Swapping side chains on a nanobody against a Glaciecola protein

The target is tRNA 2-thiouridine synthesizing protein D from Glaciecola, or possibly one domain of it: MNKFLIFVTRSPFDSLNGLTALSFCEAAIELGHEIEQVFFYQQGVQQANVDIQPATGEKNLLAQWLAFSEQTKTPLNVCVTASIKRGVLSEPDATAMRLHCNVHCAFNPVGMADYFSALNTSSSCDPDALICMQF

The starting binder is a nanobody: QVQLQESGGGLVQAGGSLRLSCAASGSSIRLYSMGWYRQAPGKQRELVAVIGYRHIDYADSVKGRFTISRDNAKNTVYLQMDSLRPEDTAVYYCNAKRLTNAGEDYWGQGTQVTVSS

Here is the predicted structure of the unmutated complex.
Amino acid sequence: MNKFLIFVTRSPFDSLNGLTALSFCEAAIELGHEIEQVFFYQQGVQQANVDIQPATGEKNLLAQWLAFSEQTKTPLNVCVTASIKRGVLSEPDATAMRLHCNVHCAFNPVGMADYFSALNTSSSCDPDALICMQF
Amino acid sequence: QVQLQESGGGLVQAGGSLRLSCAASGSSIRLYSMGWYRQAPGKQRELVAVIGYRHIDYADSVKGRFTISRDNAKNTVYLQMDSLRPEDTAVYYCNAKRLTNAGEDYWGQGTQVTVSS
Repeated sequence: MNKFLIFVTRSPFDSLNGLTALSFCEAAIELGHEIEQVFFYQQGVQQANVDIQPATGEKNLLAQWLAFSEQTKTPLNVCVTASIKRGVLSEPDATAMRLHCNVHCAFNPVGMADYFSALNTSSSCDPDALICMQF
Repeated sequence: QVQLQESGGGLVQAGGSLRLSCAASGSSIRLYSMGWYRQAPGKQRELVAVIGYRHIDYADSVKGRFTISRDNAKNTVYLQMDSLRPEDTAVYYCNAKRLTNAGEDYWGQGTQVTVSS
């Protein structure tokens, strides 16, 4: 059994690549592996944006992440700095900037320094060390 | 697509026990959050228990009396019902919710559980 950290860096506008991470998660779970969490960074922060509407007939990637998180209780973490730079605002940031909050509430805003510190601690002591998969 | 078949229902005296089974075919139950729901006459269908990827939850009315479990090798989910009460009388339904597709729900046909005084 392996434990995976899923690092999502591509925007929902590249829908083929955006769905690959979910397909990986399903395959890993079917094989008995764990998904520790999903972290959205760079353009991937746009996958948390409620204002993006898929075209008729396109898969709704946000809805799929929400279903995955709800059904598996897997944390969805989104980088605060990358989000702000790309107009993706959590409630506190939107309030402070007098702008609209557009991050879905299922996503947890996190800072990169704290996140990477937690990863290094977890991976340094465990023979089943966390495997980072980037999409 | 997953197909679900419940079994194990029946008539039992208050204080007794029953074990419900939900056999799944067509897909692995690993890909689903599996659950038991019940519907008594004249009432809304209500959640009894759910067993997901990393969580198990129970309705408050059954905590400590009912136990949900899964056997992935047999592709089967169970509901052990102990200390049964007349209020537990209902049709019990097995449910499968796909982990990555919102709204992809599958239901069994249900099995009747009747608890007499």

The site spans two helical stretches of the target and the loops that follow them. One helix presents Glu26, Ile29 and Glu30 and leads into a loop containing Ile35. The other presents Phe68, Gln71 and Thr72, with Lys73 and Thr74 just beyond. The nanobody meets this surface with its three binding loops, CDR1, CDR2 and CDR3. Residues are numbered sequentially along each chain, without an antibody numbering scheme.

Every structure and outcome here is a computed prediction, not a laboratory measurement. Each round makes one swap in the best design so far and is judged against that design.

Round 1. Q: Suppose we swap the binder's tyrosine 53 to threonine. Is that an upgrade for binding? A: No, it is a predicted downgrade. Tyr53, in CDR2, rests against the target's Ile29 and Thr72 and hydrogen bonds to the backbone of Ile35. With threonine, the binder has no reliably modelled placement. Threonine also has a hydroxyl, but is probably too short to reach the same partner. Tyrosine stays.

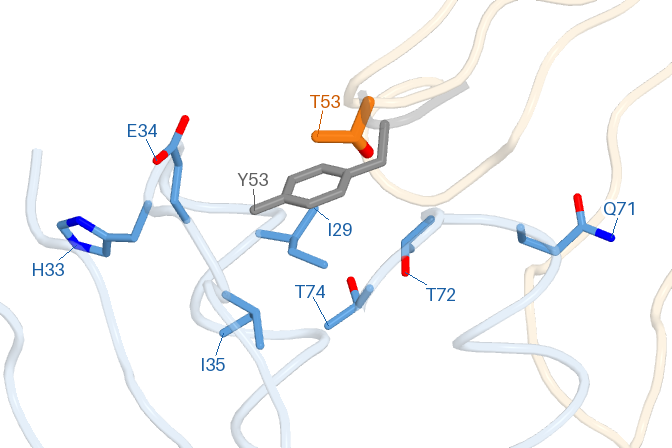
Tyrosine 53 (gray) to threonine (orange), overlaid on the earlier pose, with target residues including Ile29, Ile35 and Thr72 in blue. In every panel, a dashed line is a polar contact in that particular model; the discussion ignores those that don't recur across predictions.

Round 2. Q: Is the arginine 30 to tyrosine variant worth pursuing for binding? A: No, it is expected to bind worse. Arg30, in CDR1, lies against the target's Glu30, a positive side chain beside a negative one. A stiff, neutral ring may suit that acidic spot less well, though the variant's position is too uncertain to tell.

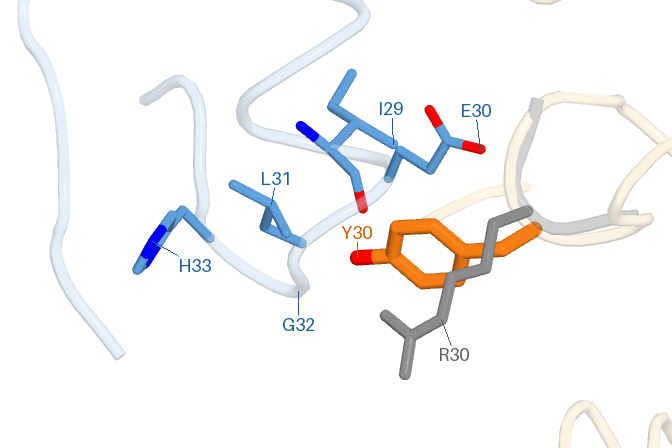
Arginine 30 to tyrosine, overlaid on the earlier pose near the target's Ile29 and Glu30.

Round 3. Q: Does the leucine 99 to isoleucine variant lose affinity for the target? A: No, it gains a great deal of predicted affinity. Leu99, in CDR3, touches the target's Ile29, Gln71 and Thr72, and its backbone hydrogen bonds to that of Phe68. Isoleucine keeps all of this and adds packing against Glu26 and Phe68. The two side chains are the same size, but isoleucine branches closer to the backbone, which seems to fit better between the helices. The swap is carried forward.

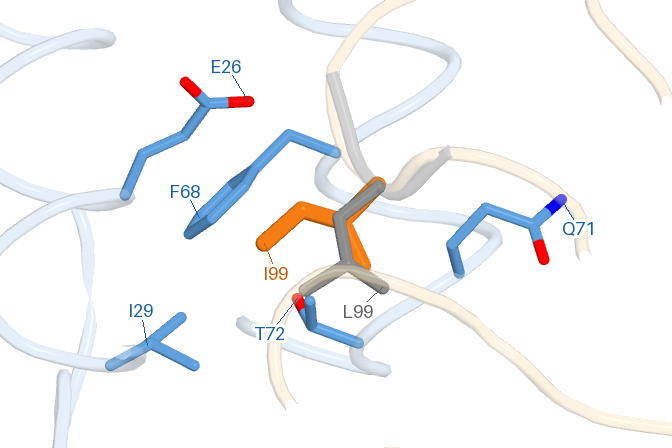
Leucine 99 to isoleucine, among the target's Glu26, Ile29, Phe68, Gln71 and Thr72.

Round 4. Q: Suppose we change leucine 31 to phenylalanine. Does the nanobody become a poorer binder? A: Yes, a far poorer one in the prediction. Leu31, in CDR1, sits against the target's Glu26 and Glu30, about one helical turn apart. No dependable arrangement emerges with phenylalanine, whose broad ring may be too bulky for that space.

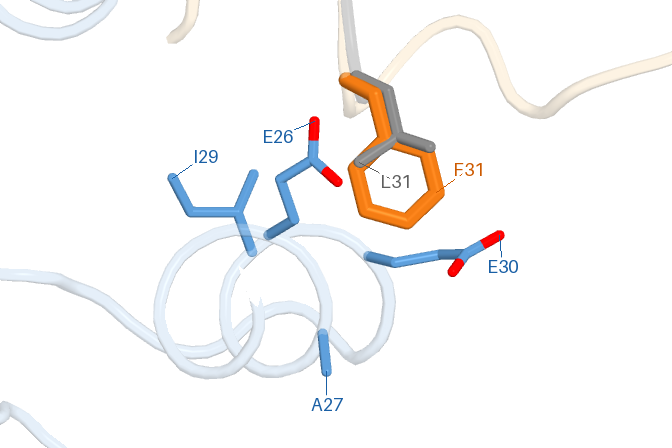
Leucine 31 to phenylalanine, overlaid on the earlier pose beside the target's Glu26 and Glu30.

Round 5. Q: Suppose someone swaps serine 33 to lysine. Is that an upgrade for binding? A: Yes, a computed upgrade. Ser33, in CDR1, both touches and hydrogen bonds to the target's Gln71. Lysine does the same, so the contacts don't explain the gain. Its positive charge might suit a surface with the target's Glu70 nearby, but no salt bridge appears. Lys33 joins Ile99 in the best design so far.

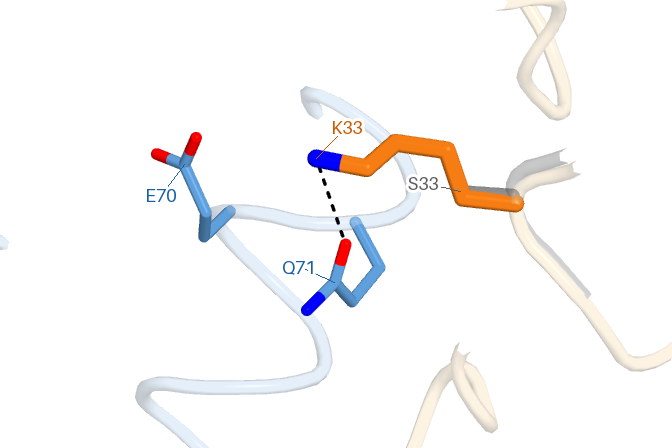
Serine 33 to lysine, with the target's Glu70 and Gln71.

Round 6. Q: Is the threonine 100 to leucine variant worth pursuing? A: No, it is predicted to bind far worse. Thr100, in CDR3, contacts the target's Leu22 and Glu26 and hydrogen bonds to that glutamate. Leucine touches both and reaches Phe68 too, but the hydrogen bond goes, as does the contact between the binder's Ile99 and Glu26. Extra greasy contact apparently cannot make up for those losses.

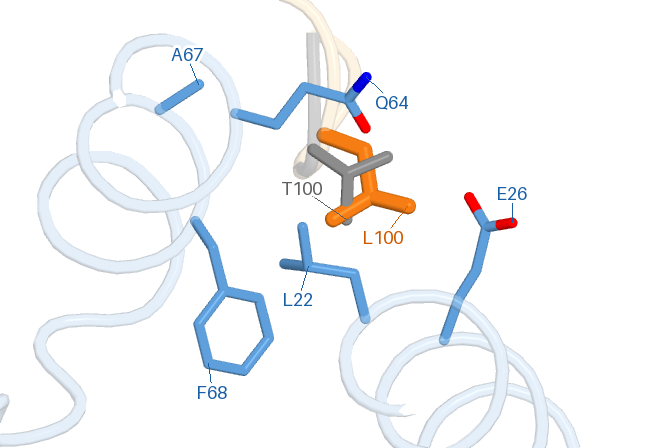
Threonine 100 to leucine, near the target's Leu22, Glu26 and Phe68.

Round 7. Q: Does the tyrosine 53 to phenylalanine variant lose affinity? A: Yes, predicted affinity falls sharply. At this stage the binder's Tyr53 hydrogen bonds to the target's backbone at both His33 and Ile35, while leaning on Ile29 and Thr72. Phenylalanine lacks only the hydroxyl, yet the binder can no longer be placed with confidence. That points to the hydroxyl as an anchor on the target's loop.

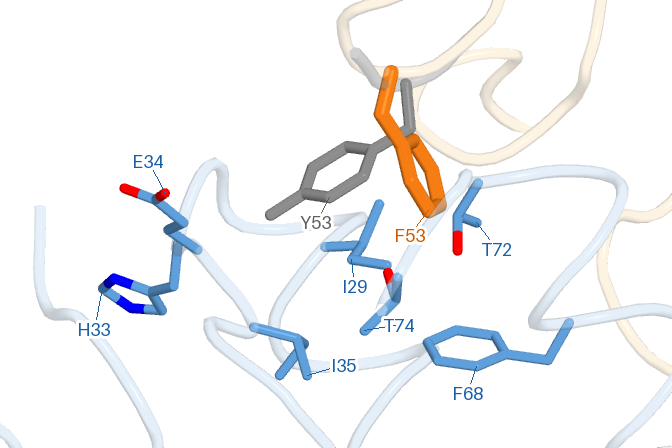
Tyrosine 53 to phenylalanine, overlaid on the earlier pose by the target's Ile29, His33, Ile35 and Thr72.

Round 8. Q: Suppose we change arginine 30 to threonine. Does that make a poorer binder? A: Yes, a much poorer one, as modelled. Arg30 lies against the target's Ile29 and Glu30, whereas threonine only grazes Gln71. Elsewhere in the binder, Lys33 stops packing against Gln71, Tyr53 loses its hydrogen bond to the His33 backbone, and Arg54 loses its bond to Thr74. The long arginine may help seat the whole nanobody.

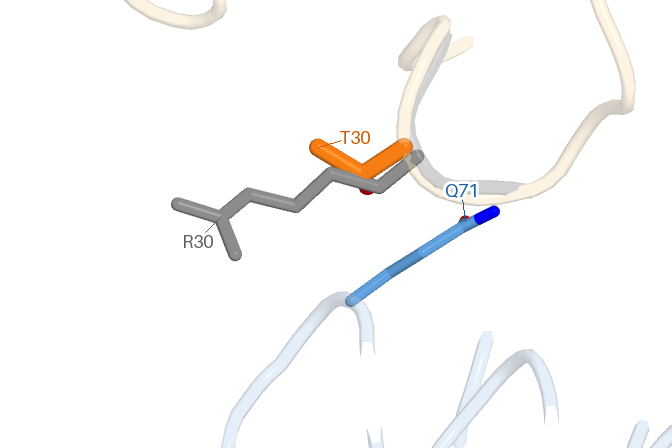
Arginine 30 to threonine, with the earlier binder overlaid on the new pose and the target's Gln71 drawn.

Round 9. Q: Suppose we swap leucine 31 to isoleucine. Is that an upgrade? A: Yes, predicted binding improves. Both side chains rest on the target's Glu26 and Glu30, so the contacts offer no clear reason. Isoleucine may lie more neatly along the carbon stems of these glutamates, without the bulk of phenylalanine. Ile31 is kept, alongside Lys33 and Ile99.

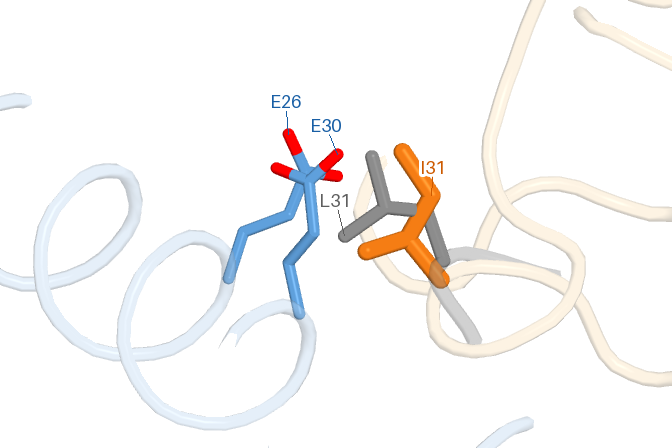
Leucine 31 to isoleucine, beside the target's Glu26 and Glu30.

Round 10. Q: Is the threonine 100 to lysine variant worth pursuing for binding? A: No, its computed binding is far worse. Lysine still touches the target's Glu26 but does not reproduce threonine's hydrogen bond, and the binder's Arg54 loses its bond to the target's Thr74. A positive charge looks attractive next to a glutamate, yet no salt bridge forms. As with leucine, the likely problem is losing a small, well-placed hydroxyl.

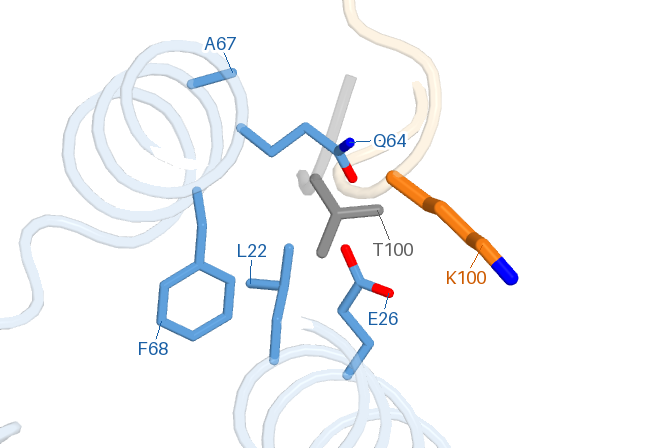
Threonine 100 to lysine, near the target's Leu22, Glu26 and Phe68.

Round 11. Q: Does the tyrosine 53 to arginine variant lose affinity for the target? A: Yes, the predicted loss is large. Tyr53 now contacts the target's Ile29, Glu34 and Thr72 and bonds to the Ile35 backbone. Arginine could in principle donate a hydrogen bond or pair with Glu34, but it yields no trustworthy model of the complex. Its flexible chain is probably a poor substitute for a ring that holds a hydroxyl in place.

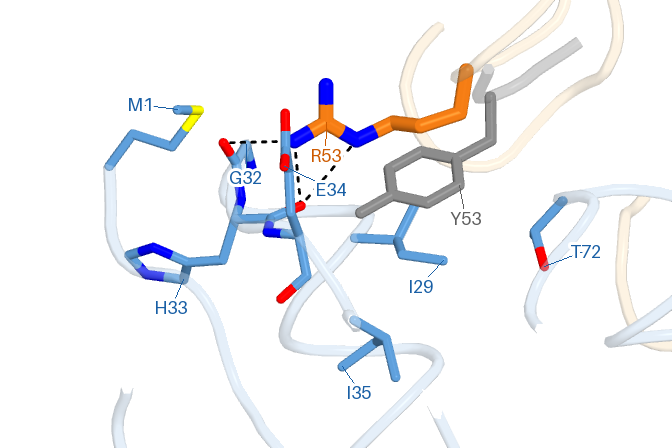
Tyrosine 53 to arginine, with the target's Ile29, Glu34, Ile35 and Thr72.

Round 12. Q: Suppose we return isoleucine 99 to leucine. Does the nanobody become a poorer binder? A: Yes, it is predicted to be poorer. Leucine keeps the backbone hydrogen bond to the target's Phe68 but gives up packing against Glu26 and Phe68. The binder's Thr100 regains a contact with the target's Leu22, apparently too little to compensate. This mirrors round 3 and supports the idea that branching matters here. Isoleucine stays.

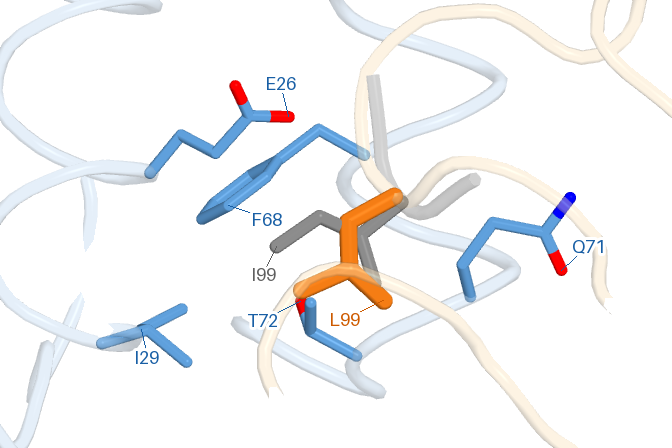
Isoleucine 99 to leucine, among the target's Glu26, Ile29, Phe68, Gln71 and Thr72.

Round 13. Q: Suppose someone swaps arginine 54 to tyrosine. Is that an upgrade for binding? A: No, it is a steep predicted downgrade. Arg54, in CDR2, lies along the target's Thr72, Lys73 and Thr74, and hydrogen bonds to Thr74 and to the backbones of Ile35 and Thr72. Tyrosine leaves the binder's placement unresolved. A single hydroxyl presumably cannot bridge both stretches of the target as arginine's several donors can.

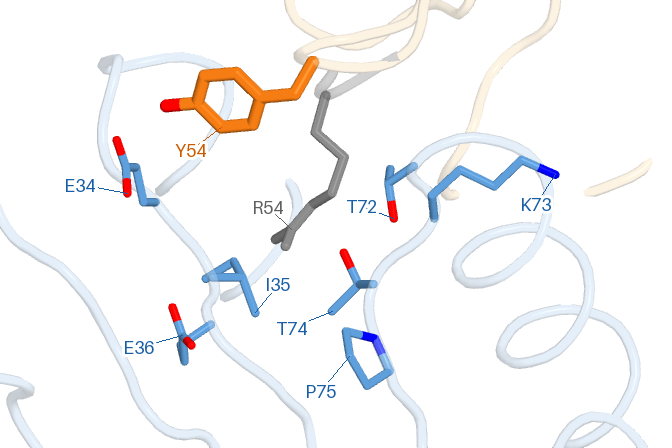
Arginine 54 to tyrosine, overlaid on the earlier pose by the target's Ile35, Thr72, Lys73 and Thr74.

Round 14. Q: Is the tyrosine 53 to lysine variant worth pursuing? A: No, it is expected to bind much worse. Tyrosine's packing against the target's Ile29, Glu34 and Thr72 and its bond to the Ile35 backbone give way to a complex too uncertain to interpret. Taken with threonine, phenylalanine and arginine, this suggests that the position needs the ring and the hydroxyl together.

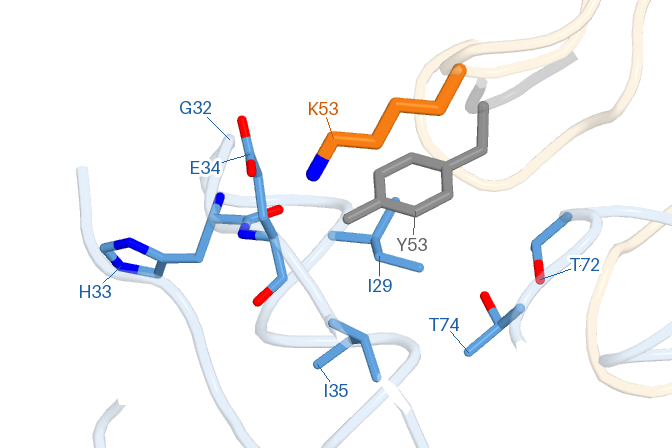
Tyrosine 53 to lysine, overlaid on the earlier pose near the target's Ile29, Glu34, Ile35 and Thr72.

Round 15. Q: Does the threonine 100 to tryptophan variant lose affinity? A: Yes, modelled affinity drops a long way. Threonine touches and hydrogen bonds to the target's Glu26, while the tryptophan variant finds no convincing fit. The large double ring probably crowds the site and cannot offer a donor where the hydroxyl sits.

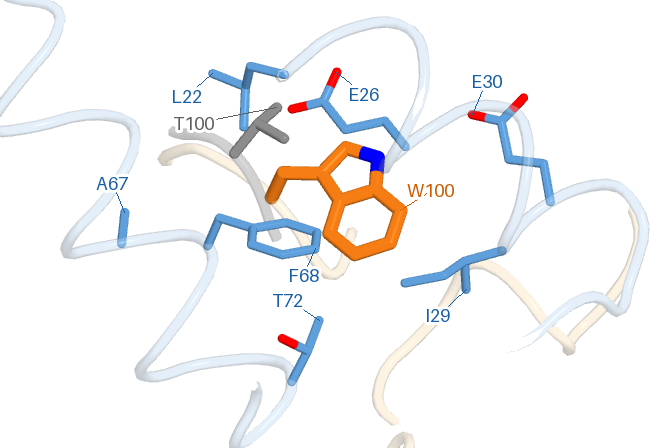
Threonine 100 to tryptophan, overlaid on the earlier pose beside the target's Leu22, Glu26 and Phe68.

Round 16. Q: Suppose we change alanine 102 to isoleucine. Does that make a poorer binder? A: Yes, a poorer one by prediction. Ala102, in CDR3, only brushes the target's Ala67 and Gln71, while isoleucine settles against Ala63. The contacts don't account for the decline, though a branched side chain might constrain the loop unfavorably. Alanine stays.

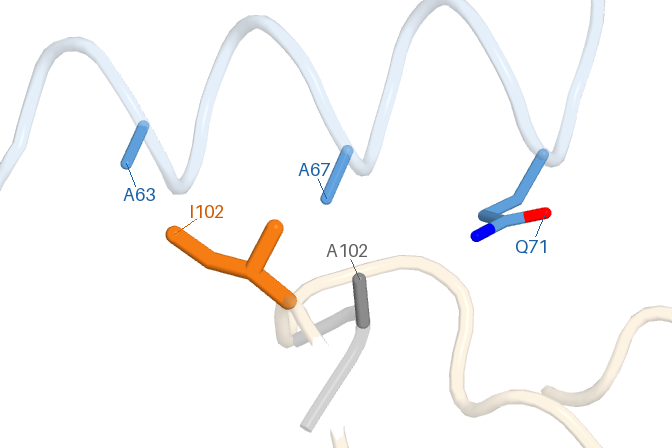
Alanine 102 to isoleucine, with the target's Ala63, Ala67 and Gln71.

The best design overall is the one from round 9: QVQLQESGGGLVQAGGSLRLSCAASGSSIRIYKMGWYRQAPGKQRELVAVIGYRHIDYADSVKGRFTISRDNAKNTVYLQMDSLRPEDTAVYYCNAKRITNAGEDYWGQGTQVTVSS

It carries leucine 31 to isoleucine, serine 33 to lysine and leucine 99 to isoleucine. It is predicted to bind far better than the starting nanobody, and its interface is modelled with confidence.

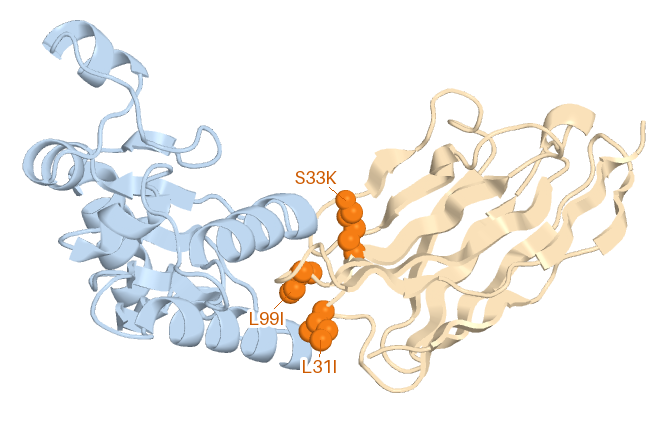
The whole final complex, with the target pale blue, the binder pale orange and the side chains that differ from the start as orange spheres.

So what does this target want from a binder? In CDR2, the predictions favor side chains that hydrogen bond to its backbone. The binder's Tyr53 packs against the target's Ile29 and Thr72 while reaching Ile35, and Arg54 links the target's Ile35 to Thr72 and Thr74.

In CDR3, they favor isoleucine at 99, the source of the largest gain, fitted against both helices. Beside it they favor the small, polar Thr100, bonded to the target's Glu26. The binder's Arg98 forms a salt bridge with the same glutamate, though no swap tests its importance. In CDR1, they favor a long, positive arginine at 30 by the target's Glu30, a compact isoleucine at 31 over Glu26 and Glu30, and lysine at 33 against Gln71.

The predictions argue against putting aromatic rings at binder positions 30, 31, 54 or 100, shortening Arg30, adding branched bulk at 102, or replacing Tyr53 or Thr100. At those last two positions, even a positive charge near a target glutamate fares badly. They favor changes that refine the fit while preserving the hydrogen bonds to the target's Glu26, Ile35 and Thr74.